Engineer: How does a binder cover exposed hydrophobic side chains when charged ones lie right beside them? That is the problem at this site on a Ty1-copia retrotransposon protein from lamiids.

The target sequence is: MTNTLFDLFINHKSARTIWNTLESRYGGDDAGRTKYVVGKWLQFQIVDGKPIMDQVHEYENLVANVLSEDMKMCKILQANVLLEKFPPSWNDYRNYLKHKKRDLTLQELISHMRTEEAN

The starting design, a three-helix minibinder of 68 residues, is: SSSSSSSFIRRLRKIANGNKYYFALALLLTINELEDMLEETDDEERKKEIRELIKEFEKELREIIRAQ

Here is the predicted structure of the unmutated complex.
Amino acid sequence: MTNTLFDLFINHKSARTIWNTLESRYGGDDAGRTKYVVGKWLQFQIVDGKPIMDQVHEYENLVANVLSEDMKMCKILQANVLLEKFPPSWNDYRNYLKHKKRDLTLQELISHMRTEEAN
Amino acid sequence: SSSSSSSFIRRLRKIANGNKYYFALALLLTINELEDMLEETDDEERKKEIRELIKEFEKELREIIRAQ
């Protein structure tokens, strides 16, 4: 990593600046919905014993709600976060997906999961 | 650089002071800023550097989520 990339990051943001943005946007009473919505997305976990595609639909709704709160989340990050929400019984499947040559978008991941459920 | 990103992540964690919600939000905002910089950059070498930074911050976010 070169000094150029360090200078680029310093010129655009510092850790205190990011935190000040958070406090400005999400520290007031009207930020309560954003805290709740992001909190639900962070806490969501897929559990055994419930239909997989119903839980995937719930996750998609949580992502949509986060995006509606003036947050950005690219489709690859949406998928990569879902991988971390798989239950321990799916560890081999998660590891298989994480070791693919390229990252999947959320829709590509969901399509793969739908196919694996049918088998 | 990885030492610069690690120092920045440690500062975010320290400021968040154990609030995992705020730490996760700070990481996501940082990723958003880096993605904006990536779209504005034409230099392929600089793009590669920004992508590596994004991966570092994404790794931290995923660790918070998995640790829950």

Analyst: Burying nonpolar surface generally helps, while burying an unpaired charge is costly. Every structure and binding outcome here is predicted, and none is measured.

Engineer: What happens with the binder swaps A26L and R66Q?

Analyst: Predicted binding is reduced, so the starting design stays. In helix 2, leucine meets target L22 more fully than alanine does. In helix 3, glutamine replaces arginine's salt bridge to target E84 with a hydrogen bond and loses target N91 and R94. The lost charge pair may be the cost, but neither swap is tested alone.

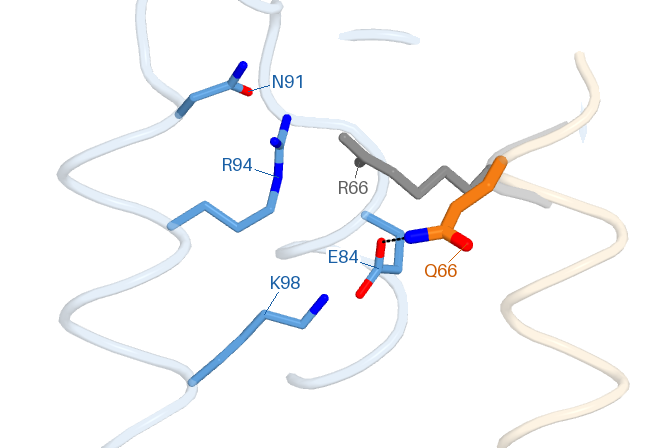
R66Q near target E84, N91, R94 and K98, with the old side chain gray, the new one orange and target residues blue. Here and below, any dashes link polar atoms that lie close in one sampled model; the description keeps to bonds found in a majority of the models.

Engineer: What about L53M with E58Y, both in helix 3?

Analyst: Computed binding goes down sharply. Methionine finds target F6, and tyrosine keeps glutamate's contact with target L77 while hydrogen bonding to the N80 backbone. However, binder R62 loses its salt bridge to target E84, and binder I65 leaves target K85. The bulky ring may disturb how this helix sits.

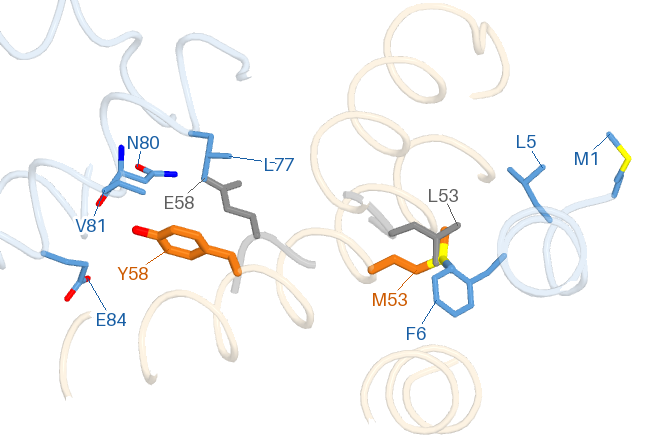
E58Y and L53M with target F6, L77, N80 and E84.

Engineer: How does the mutant with F8L and R62L fare?

Analyst: Predicted binding is improved, making this the best design so far. Position 8 in helix 1 exchanges target F9 and S14 for I10, keeping A15. In helix 3, arginine pairs with target E84 but lies near the like charge of K98, whereas leucine rests against target N80 and V81. Nonpolar contact and less repulsion may outweigh the salt bridge, though either swap could be responsible.

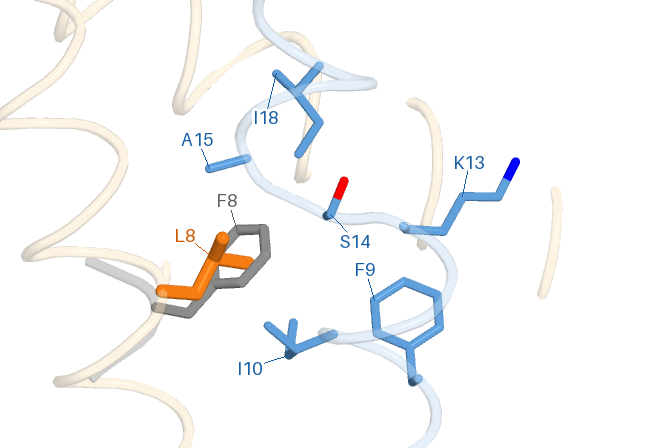
F8L beside target F9, I10, S14 and A15.

Engineer: From there, what do I50L and L62F do in helix 3?

Analyst: They leave predicted binding essentially unchanged, and neither is kept. Position 50 goes from no lasting contact to grazing target M1. Phenylalanine adds target L77 and E84 to leucine's contacts, so extra bulk seems tolerated but unrewarded.

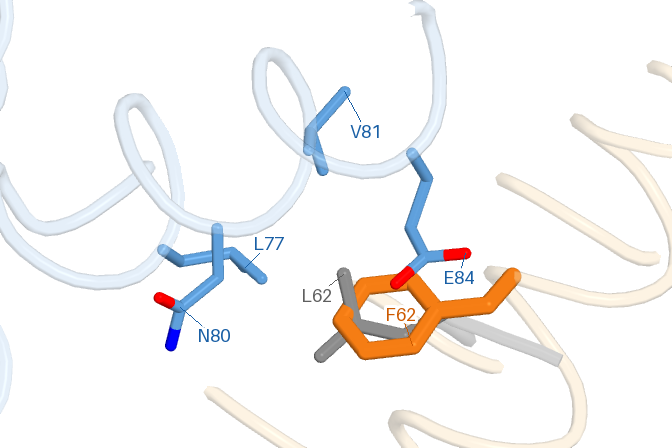
L62F among target L77, N80, V81 and E84.

Engineer: And S7Y, in helix 1?

Analyst: Computed binding holds about level, so serine stays. Neither side chain engages the target steadily, which suggests the ring has nothing to cover.

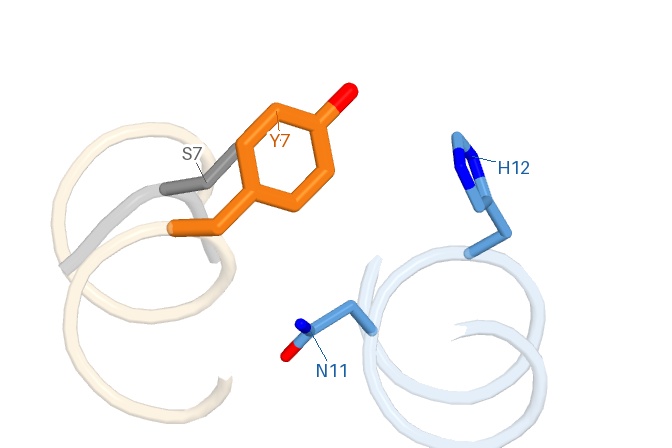
S7Y shown with target N11 and H12.

Engineer: What does L29Q do in helix 2?

Analyst: Predicted binding is about the same, and leucine remains. Glutamine keeps target T21 and L22, loses M71 and hydrogen bonds to target R25. The polar bond may offset the lost nonpolar contact.

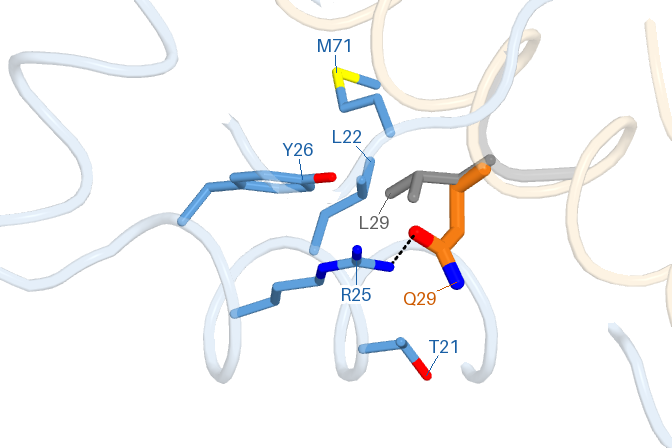
L29Q near target T21, L22, R25 and M71.

Engineer: How about Y21V, in the same helix?

Analyst: Computed binding goes up, and this mutant becomes the best design so far. Tyrosine lies against target G39, L42 and Q43, hydrogen bonding to Q43. Valine sits against target K35 and V38 instead, and binder L61 gains target W41. This swap stands alone, so it earns the credit. A compact branched side chain probably lets the helices settle better.

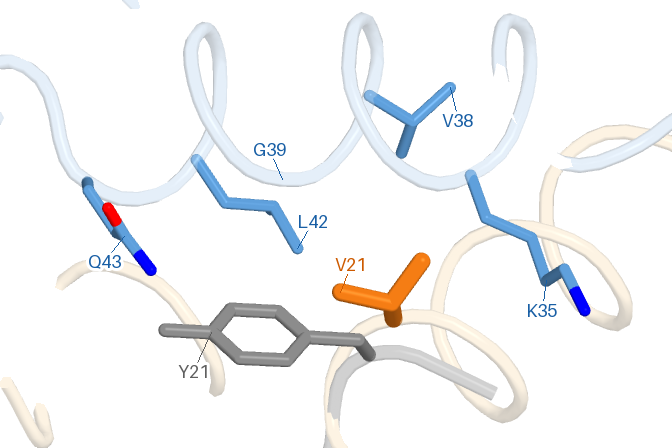
Y21V with target K35, V38, G39, L42 and Q43.

Engineer: What comes of K20D with E58Q?

Analyst: Predicted binding hardly moves, and both are dropped. Position 20 in helix 2 only brushes target L42 with either charge. In helix 3, glutamine touches target L77 as glutamate does, so that charge looks dispensable.

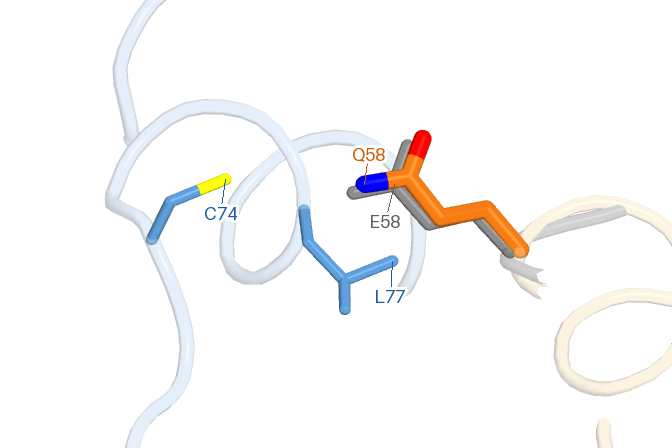
E58Q beside target C74 and L77.

Engineer: And L25I together with I64F?

Analyst: Predicted binding is improved, and both join the best design so far. In helix 2, isoleucine keeps target Y26 and V38 but gives up L22 and M71. In helix 3, phenylalanine leans on target L42, which the old side chain only skims. Binder A26, L28 and E33 also gain target L22, W41 and I18, respectively. The nonpolar surfaces may mesh better overall, but the swaps' contributions cannot be separated.

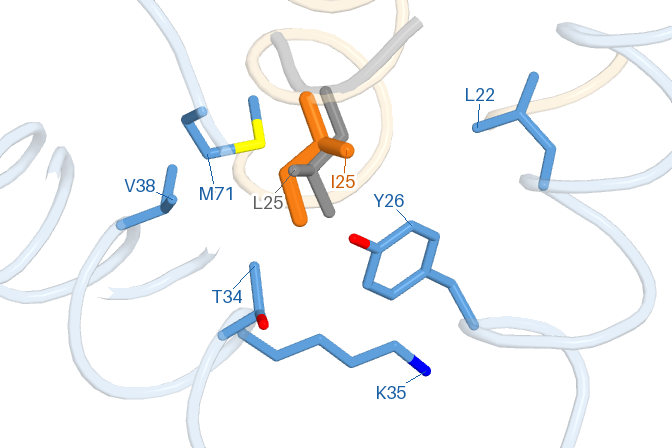
L25I among target L22, Y26, V38 and M71.

Engineer: What is the effect of L28W, in helix 2?

Analyst: Computed binding drops a long way. Leucine fits against target W41 and M71. Tryptophan also reaches target V66, K72 and M73 and hydrogen bonds to the K72 backbone, but the binder shifts. Binder N32 loses its own bond to that backbone, and binder A26 and L29 lose target L22 and M71, respectively. The ring is probably too large, gaining contacts at its neighbors' expense.

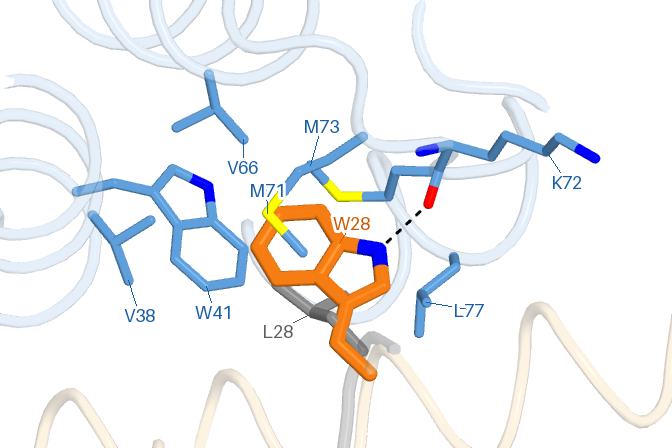
L28W with target W41, V66, M71, K72 and M73.

Engineer: How does R11N in helix 1 compare?

Analyst: Predicted binding is practically unchanged, so it is not adopted. Arginine only grazes target I10, and asparagine has no stable partner, so there is apparently little to lose.

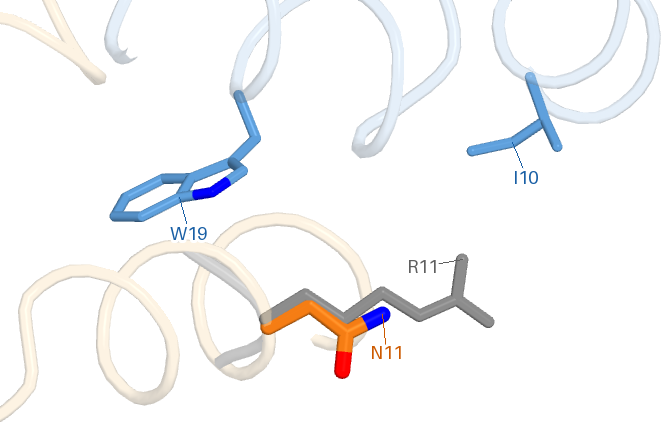
R11N shown with target I10 and W19.

Engineer: What about L12K and E33L?

Analyst: Computed binding stays roughly where it is, and neither carries forward. In helix 1, lysine loses leucine's faint contact with target L22. In helix 2, leucine keeps glutamate's contacts with target F9 and I18 but not T17, suggesting that the acid group is not essential.

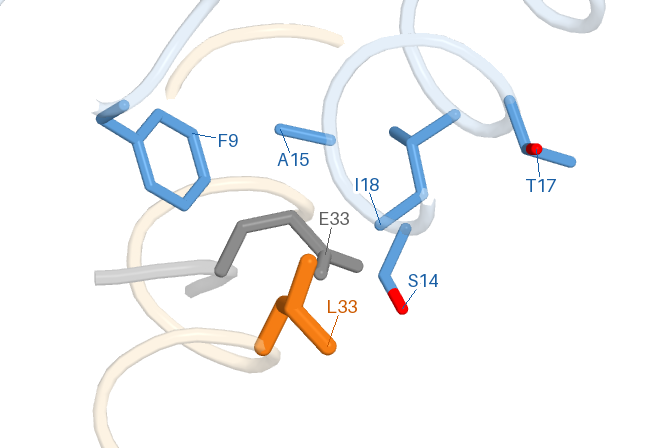
E33L near target F9, T17 and I18.

Engineer: And the mutant combining E33N with I65K?

Analyst: Predicted binding is greatly reduced. No reliable arrangement of the complex emerges, so the new contacts are unknown. Beforehand, binder E33 touches target F9, T17 and I18, while binder I65 in helix 3 nestles against target W41, V81 and K85. Lysine would put a charge on nonpolar surface beside another lysine. That is a plausible cause, though the shorter asparagine may also contribute.

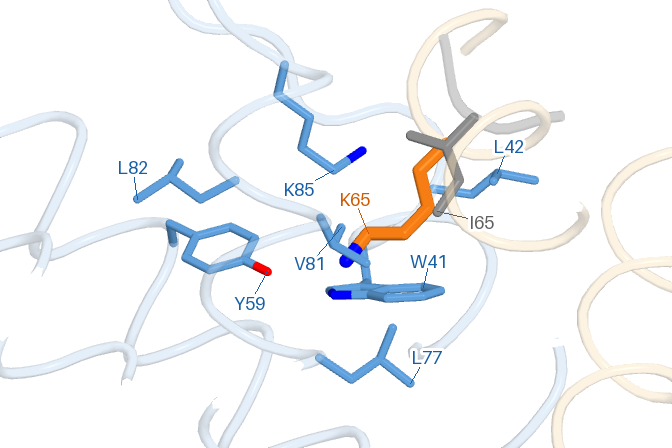
I65K laid onto the earlier design's pose, with target W41, V81 and K85.

Engineer: What do S5D and I31Q do?

Analyst: Computed binding goes down. Position 5 in helix 1 loses a glancing contact with target F6, position 31 in helix 2 skims target L77 either way, and binder L8 leaves target I10. These small changes do not explain the result.

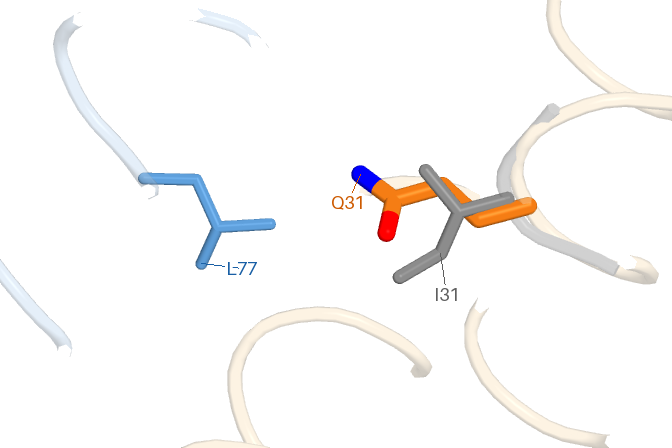
I31Q beside target L77.

Engineer: How about S4A with D36Y?

Analyst: There is no real change in predicted binding, and the pair is set aside. In helix 1, alanine loses serine's hydrogen bond to target N3 and just reaches I10. In helix 2, tyrosine loses aspartate's salt bridge to target K72 and finds no steady partner. Those polar links may be worth little because water competes for them.

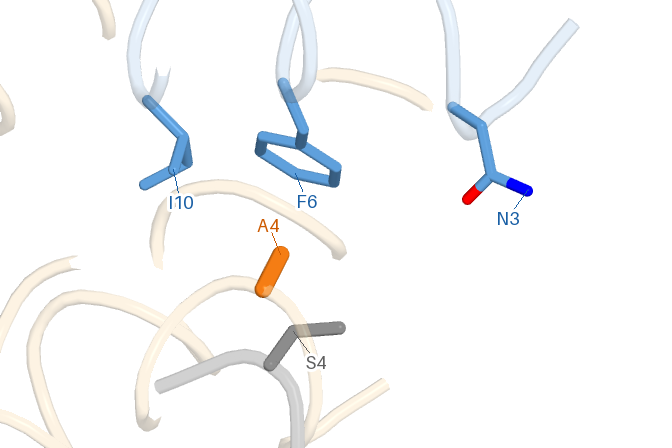
S4A with target N3, F6 and I10.

Engineer: What happens with L8Y and R46M?

Analyst: Predicted binding is roughly unchanged, so neither is kept. Leucine in helix 1 covers target F6, F9 and I10, while tyrosine moves to target S14 and A15 and hydrogen bonds to the K13 backbone. In helix 3, methionine keeps arginine's contact with target L5 and adds F6. Helix 2 loses contacts with target I18 and L22, perhaps cancelling any gain.

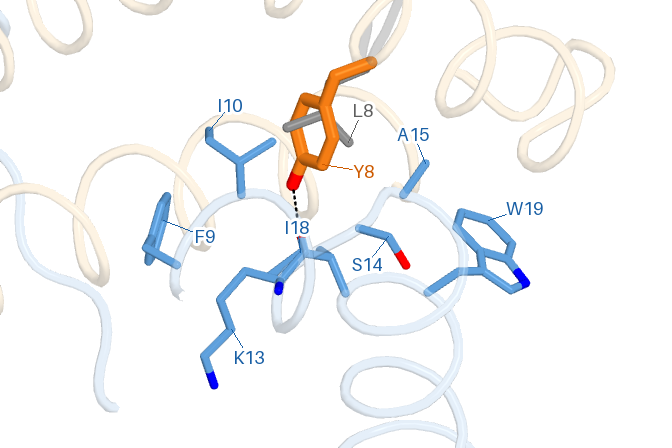
L8Y near target F9, I10, K13, S14 and A15.

Engineer: Which design is best overall?

Analyst: The one carrying F8L, Y21V, L25I, R62L and I64F. Its predicted binding is greatly improved over the start, and its interface is modelled with confidence.

Its sequence is: SSSSSSSLIRRLRKIANGNKVYFAIALLLTINELEDMLEETDDEERKKEIRELIKEFEKELLEFIRAQ

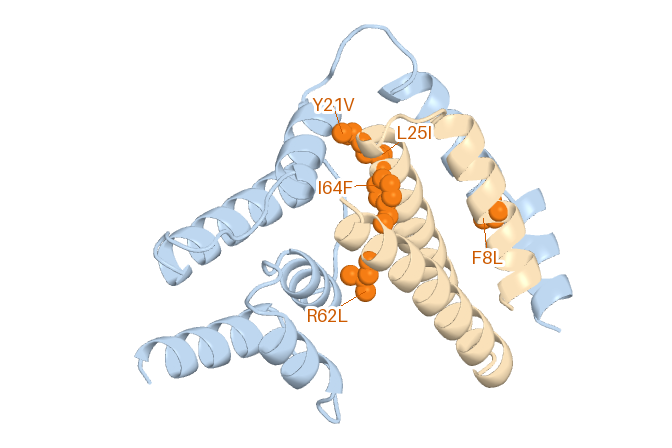
The whole final complex, with the target pale blue, the binder pale orange and side chains that differ from the start as orange spheres.

Engineer: So what does this target want from a binder?

Analyst: The predictions favor nonpolar side chains sized to fit. Binder helix 2 supplies compact V21 and I25 against target V38, and L28 against target W41 and M71, with binder N32 bonding to the target's K72 backbone. Helix 3 places L62 and I65 on target V81 and F64 on target L42, while binder R66 pairs with target E84. In helix 1, L8 covers target F6, F9 and I10. Of the retained swaps, only Y21V is isolated.

The predictions disfavor tryptophan at binder position 28. Paired swaps also caution against lysine at 65, tyrosine at 58 and giving up the arginine at 66. Peripheral positions such as 7 and 11 appear to offer little. Above all, the predictions favor new contacts that leave the neighboring side chains well seated.